The target is a bacterial glutamyl-tRNA amidotransferase, possibly a single domain of it. Its site is mostly helical, with flanking loops, and mixes charged and polar side chains with small hydrophobic patches.

Target sequence: MMLHDTIKKELPEAMKARDTERLRAVRNLLAALTNEAVAKGKKPQEILTDEEVIIVVKRLSKQRKDSIAQFQDAGRTDLVVGEETELSYLQKYLPEEMNEEGVRAIIQAKKTELGISDTSGTGALMAGVMKELKGKADGGMIKKIVDEILG

Starting minibinder, 69 residues: DVRAAVERWREELREVQREYAAELRAAAASSASGGKRRSMRRIILNRLADVVRAIRYRIADPEGWLRRQ

The two are predicted to dock like this:
Amino acid sequence: MMLHDTIKKELPEAMKARDTERLRAVRNLLAALTNEAVAKGKKPQEILTDEEVIIVVKRLSKQRKDSIAQFQDAGRTDLVVGEETELSYLQKYLPEEMNEEGVRAIIQAKKTELGISDTSGTGALMAGVMKELKGKADGGMIKKIVDEILG
Amino acid sequence: DVRAAVERWREELREVQREYAAELRAAAASSASGGKRRSMRRIILNRLADVVRAIRYRIADPEGWLRRQ
């Protein structure tokens, strides 16, 4: 089943369960998917591919992180809680991230490829692996592992 | 059932529209008009407006919404 269809099925389920937070998150996501289809010149009801859905989910996740920072700066902690809740629901639709063992293997392979052997090469190694790992692993985890391997 | 789904979507639309009106009233009651507050209000209102538009699309073509590709 495509992600878009899975998300559509969550709408009646959240309504039936009276899960207000889940309903808000699903409602916002479905609206973004409709707007994406229309922006691409498609009918509002068109089902997007899984790749297209993931792009939208990633964009919304970034917007939520930006809103959290802005609402925190304004002292609106009530709005921050809501944004964090919606962010957590969005993360359920993102592809499974590579685990630490897999990330470590890729970083070690890139280290060998680039001939980097000490901490003076941290920046170069980071740059080399980010192209391959961006969107597949957390940047903080990548840096942690690079520091471990080079340190 | 299509008819039941449309009725649920109309209820959802009314709820979102009430949220939109409440945000407008809250903005007016603050009387403050600064760049940060206007930007924050714009984020909230734009998001609600997008939801209203999407629900209206759904109600306008419920069979299209319920059909799988």
């Amino acid at each position: 089943m495509m992600l878009h269809d899975t998300i559509k099925k969550e709408l009646p389920e959240a309504m039936k369960a009276r899960d207000t937070e889940r309903l808000r998150a699903v409602r916002n996501l479905l609206a973004a998917l409709t707007n994406e289809a229309v922006a691409k010149g498609k009918k509002p009801q068109e089902i997007l591919t899984d790749e297209e859905v993931i792009i939208v989910v990633k964009r919304l996740s970034k917007q939520r992180k930006d809103s959290i920072a802005q609402f925190q700066d304004a002292g609106r902690t009530d709005l921050v809680v809501g944004e964090e809740t919606e962010l957590s629901y969005l993360q359920k639709y993102l592809p499974e991230e590579m685990n630490e063992e897999g990330v470590r293997a890729i970083i070690q392979a890139k280290k060998t490829e680039l001939g980097i052997s000490d901490t003076s090469g941290t920046g170069a190694l980071m740059a080399g692996v980010m192209k391959e790992l961006k969107g597949k692993a957390d940047g903080g985890m990548i840096k942690k592992i690079v520091d471990e391997i080079l340190g | 059932d299509v008819r039941a789904a449309v009725e649920r979507w109309r209820e959802e639309l009314r709820e979102v529209q009430r949220e939109y009106a409440a945000e407008l009233r809250a903005a007016a009651a603050s009387s403050a008009s600064g760049g940060k507050r206007r930007s924050m209000r714009r984020i909230i209102l734009n998001r609600l407006a997008d939801v209203v538009r999407a629900i209206r699309y759904r109600i306008a073509d419920p069979e299209g919404w319920l059909r799988r590709q």

All structures and binding outcomes here were computed by a model rather than measured. Target residues are labelled as such; all others belong to the binder.

## Candidate 1

The starting design received S39R+D50E+D61F. S39 had hydrogen-bonded to target Q70, D50 had grazed target A31 and N35, and D61 had rested against target Q45.

The model flagged a large possible affinity gain, making this the running best. R39 kept its bond, E50 made a backbone hydrogen bond to target N35, and F61 lay against target P44. Elsewhere, Y20 and E23 engaged target R24. Any of these contacts may have contributed.

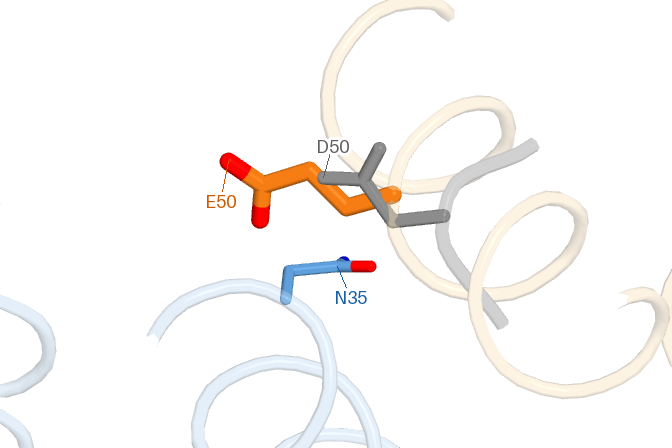
D50E beside target N35, with the old side chain gray, the new one orange and target residues blue. Throughout, dashed lines are the polar contacts of just the one model drawn; the text follows the consensus of the predictions, so the two can differ.

## Candidate 2

E12D+E23Q+I43L altered two glutamates, salt-bridged to target R27 and R24 respectively, and an isoleucine against target S67, Q70 and F71.

Through these mutations, predicted affinity fell sharply. D12 kept its bridge, but neutral Q23 had none, and L43 retained only target S67. Lost charge pairing and poorer packing were both plausible causes.

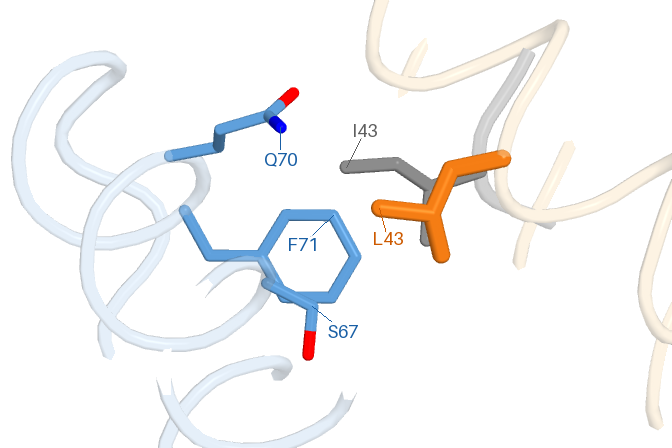
I43L beside target S67, Q70 and F71.

## Candidate 3

Before E12R+Y20T+Q69Y, E12 paired with target R27, Y20 contacted target R24 and N28, and Q69 brushed target K8.

Predicted affinity was greatly diminished versus the running best. The binder could not be placed confidently, so repulsion between R12 and target R27 remained only a possible explanation.

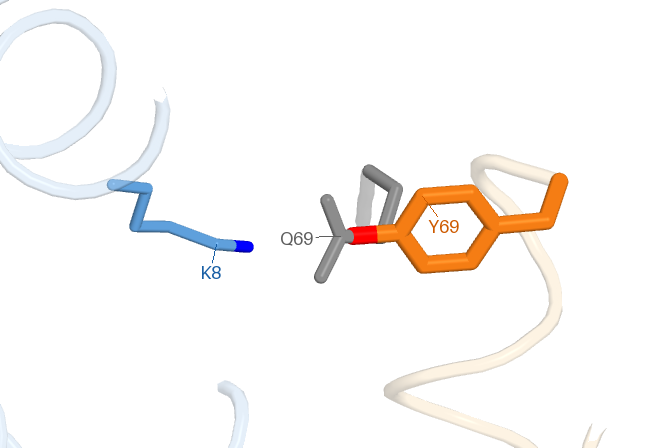
Q69Y laid onto the earlier design's pose, near target K8.

## Candidate 4

Y20W+A32V+I43L+F61Q changed four contacts: Y20 with target R24 and N28, A32 with target A74, I43 with the patch around target F71, and F61 with target P44.

Per the model, binding moved steeply downward. No reliable pose emerged to show which mutation mattered.

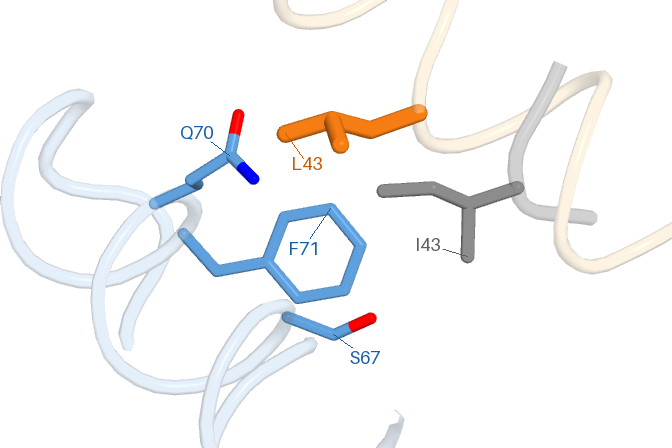
I43L with target S67, Q70 and F71.

## Candidate 5

E12L+R58H replaced the glutamate paired with target R27 and an arginine that skimmed target L11 and L30.

The model flagged a possible affinity gain, and both mutations were kept. H58 hydrogen-bonded to target T34 and nestled against target T34 and P44, suggesting that its compact polar ring suited this spot. L12 hardly reached target R27, but E19 took up a salt bridge there, perhaps compensating.

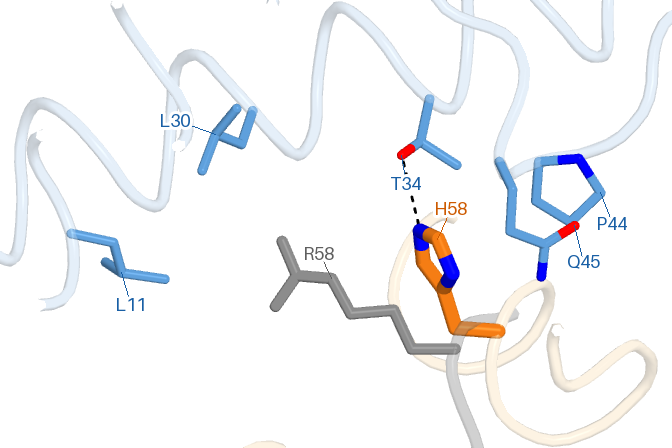
R58H among target L11, L30, T34, P44 and Q45.

## Candidate 6

Next came I44L+R53W. I44 had lightly touched target F71, and R53 had leaned on target N35.

With this pair, expected affinity dropped substantially. L44 packed against target F71, but W53 scarcely met target N35, and A54 lost its backbone hydrogen bond to that residue. The bulky ring may have disturbed the helix's seating.

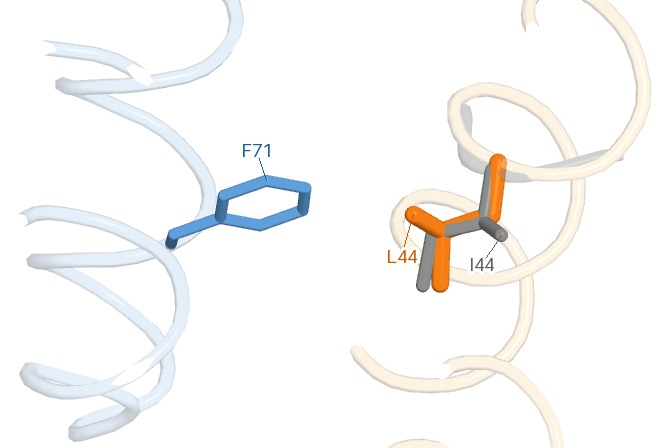
I44L beside target F71.

## Candidate 7

W9Y+Y57H changed a tryptophan without steady target contact and a tyrosine lying across target T34, V38 and P44.

Predicted affinity was roughly retained, and the running best stood. Y9 remained off the interface and H57 kept the same partners, so a smaller ring seemed sufficient.

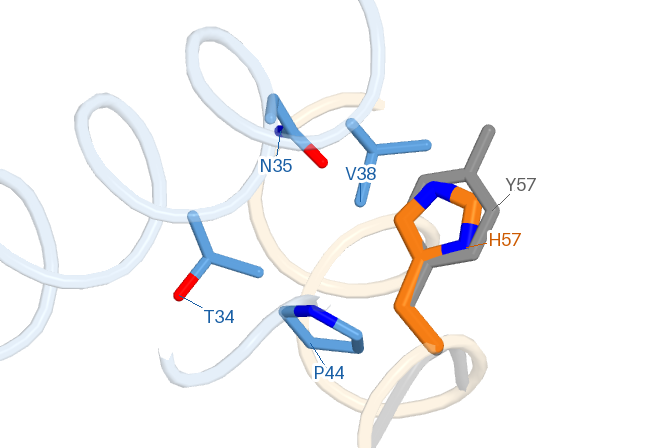
Y57H near target T34, N35, V38 and P44.

## Candidate 8

Before L12F+S30E, L12 grazed target R27 and the loop residue S30 rested on target R76.

Modelled binding moved downward. Yet F12 packed against target R27, and E30 added a salt bridge to target R76. Losses elsewhere, including A32's contact with target A74, may have outweighed these additions.

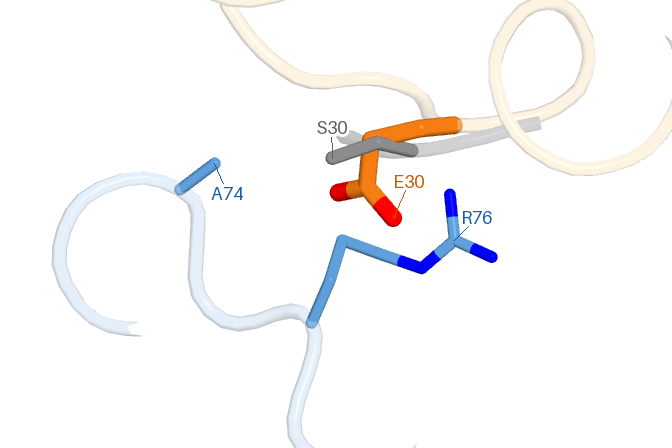
S30E beside target A74 and R76.

## Candidate 9

In A27S+K36L+R53Y, the original A27 had brushed target R76 and R53 had contacted target N35. K36 had touched target A74 and held target D73 through a salt bridge and a hydrogen bond to its backbone.

The prediction flagged a large possible affinity loss. L36 kept only target A74, S27 had no steady partner, and Y53 hardly met target N35. Leucine cannot reproduce lysine's polar bonds, a likely cost, though an aromatic at position 53 was again suspect.

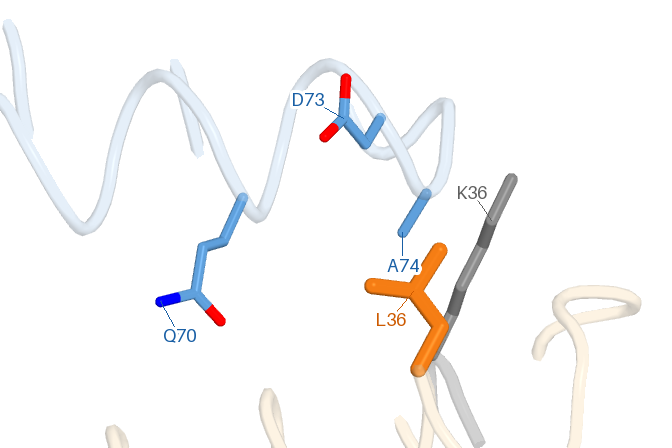
K36L near target Q70, D73 and A74.

## Candidate 10

A26V+A28L+I43M+A54Q spanned both helices. A26 had a backbone hydrogen bond to target R76, A28 had no steady partner, and I43 met target S67, Q70 and F71. A54 sat against target A31 and T34, with a backbone bond to target N35.

Through these changes, predicted affinity fell steeply, leaving no trustworthy pose. Glutamine may have overfilled the space occupied by A54's methyl group.

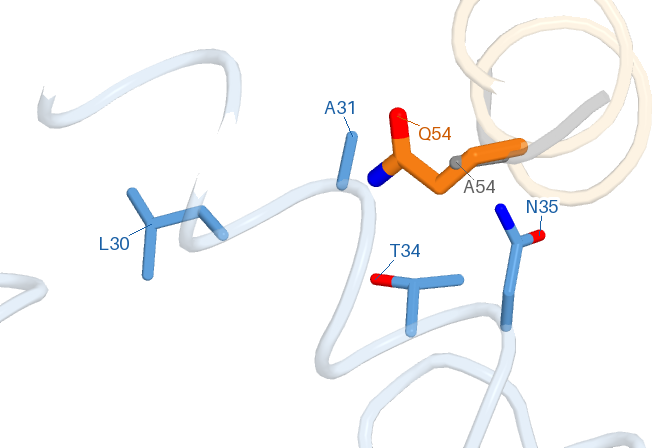
A54Q laid onto the earlier design's pose, by target L30, A31, T34 and N35.

## Candidate 11

R8G+P62G replaced an arginine lacking steady target contact and a second-helix proline that skimmed target Q45.

Computed affinity improved over the running best, and both mutations were carried forward. Neither glycine held a target contact, but F61 now lay across target K43, P44 and Q45. Removing the rigid proline may have let its neighbour settle onto that loop.

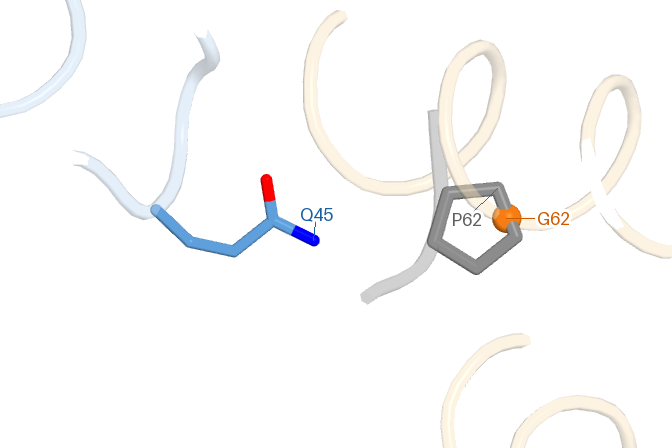
P62G near target Q45.

## Candidate 12

A29S+F61D changed an alanine off the interface and the phenylalanine covering target K43, P44 and Q45.

Per the model, binding moved neither clearly up nor down, and neither mutation was kept. S29 found no partner. D61 salt-bridged to target K43, touched target P44 and hydrogen-bonded to target Q45, so polar bonds apparently substituted for aromatic packing.

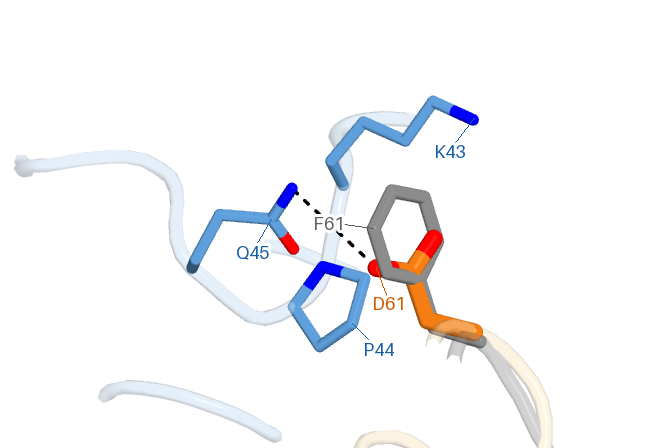
F61D beside target K43, P44 and Q45.

## Candidate 13

K36R+A54I altered the lysine paired with target D73 and the alanine against target A31 and T34.

The model flagged a large possible affinity loss and gave no dependable pose. Since arginine preserved the charge, crowding by branched I54 seemed the likelier cause.

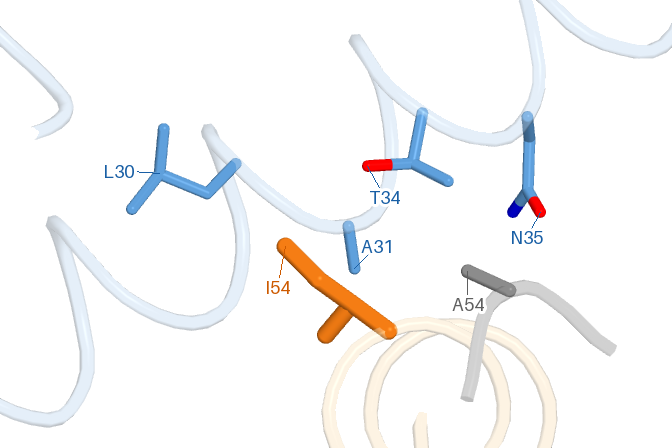
A54I among target L30, A31, T34 and N35.

## Candidate 14

I43L+A54K changed the second helix where I43 met target S67, Q70 and F71 and where A54 met target A31 and T34.

With these mutations, expected affinity fell sharply, and the binder's placement was uncertain. Lysine may have been too long, although I43L had also appeared in earlier losses.

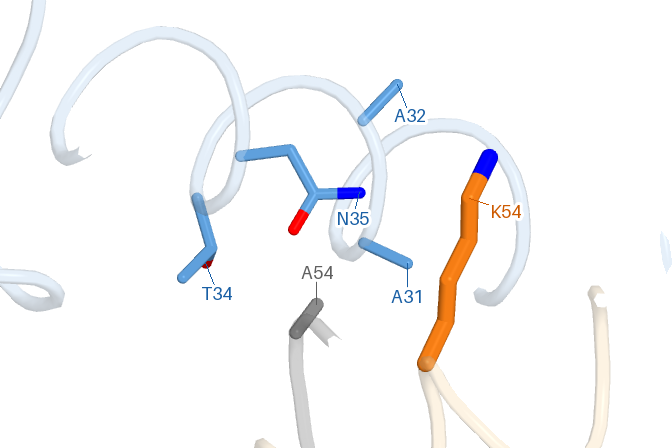
A54K among target A31, A32, T34 and N35.

## Candidate 15

Before L12V+E23I+A26K+R53V, L12 and R53 grazed target R27 and N35 respectively, E23 paired with target R24, and A26 had its backbone bond to target R76.

Predicted affinity was about unchanged, so the running best remained. Both valines made only light contact. I23 lost the salt bridge, while K26 kept the backbone bond, paired with target D78 and touched target L79. One bridge may have offset the other.

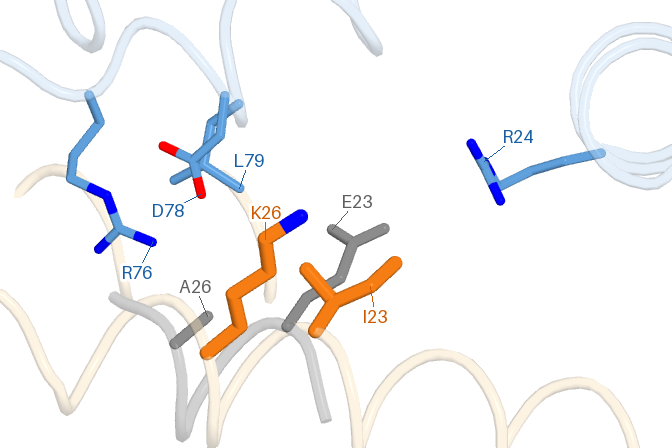
A26K+E23I near target R24, R76, D78 and L79.

## Candidate 16

K36N+A54V replaced the lysine holding target D73 and the alanine facing target A31 and T34.

Modelled binding moved far downward, without a reliable pose. Asparagine lacked the charge for a salt bridge, and even valine may have been too large at position 54.

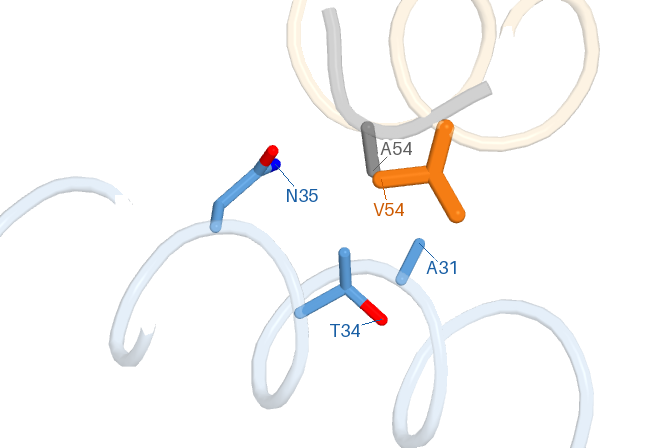
A54V beside target A31, T34 and N35.

## Candidate 17

In A26L+G34S+V52A+Y57H, the original A26 had a backbone bond to target R76, G34 and V52 lacked steady partners, and Y57 covered target T34, V38 and P44.

The model flagged a possible affinity gain, and this became the running best. L26 kept the bond, S34 and A52 stayed off the interface, and H57 retained only target V38. These contacts did not explain the gain. A subtle repositioning might have, since Y20 and V51 engaged target N28 and E23 reached target L79.

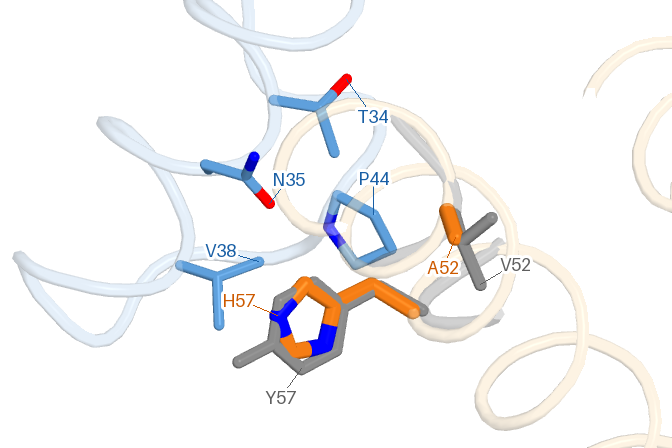
Y57H+V52A with target T34, N35, V38 and P44.

## Candidate 18

H57W+H58R replaced neighbouring histidines, the first touching target V38 and the second target T34 and P44.

Through this pair, predicted affinity fell. W57 still met target V38, while R58 hydrogen-bonded to target T34 and the backbone of target P44 but lost histidine's packing. A snug ring may have mattered more than an extra bond.

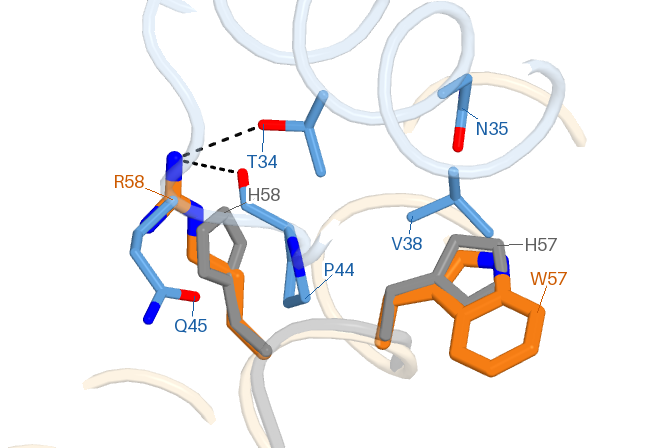
H57W+H58R among target T34, N35, V38, P44 and Q45.

## What the predictions favored

Candidate 17 was best overall, with far stronger predicted binding than the start. It combined the mutations of candidates 1, 5, 11 and 17.

Final sequence: DVRAAVEGWRELLREVQREYAAELRLAAASSASSGKRRRMRRIILNRLAEVARAIRHHIAFGEGWLRRQ

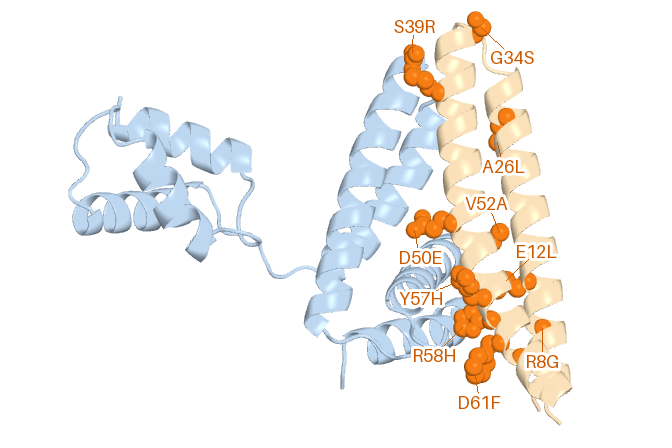
The final complex, with the target pale blue, the binder pale orange and side chains that differ from the start as orange spheres.

On the first helix, the predictions favored acidic E19 and E23 facing the basic patch of target R24 and R27, with Y20 hydrogen-bonding to target N28. On the second, they favored positive K36 and R47 opposite target D73 and E83, hydrophobic M40 and I43 around target F71, small A54 against target A31, and H58's compact polar ring at target T34. Position 57 accepted tyrosine or histidine, and position 61 phenylalanine or aspartate.

The predictions disfavored enlarging A54, replacing I43 or K36, and placing an aromatic at position 53. Each was tested only alongside other mutations, so these cautions rested on recurring patterns. Overall, preserving the close fit appeared to count for more than adding individual contacts.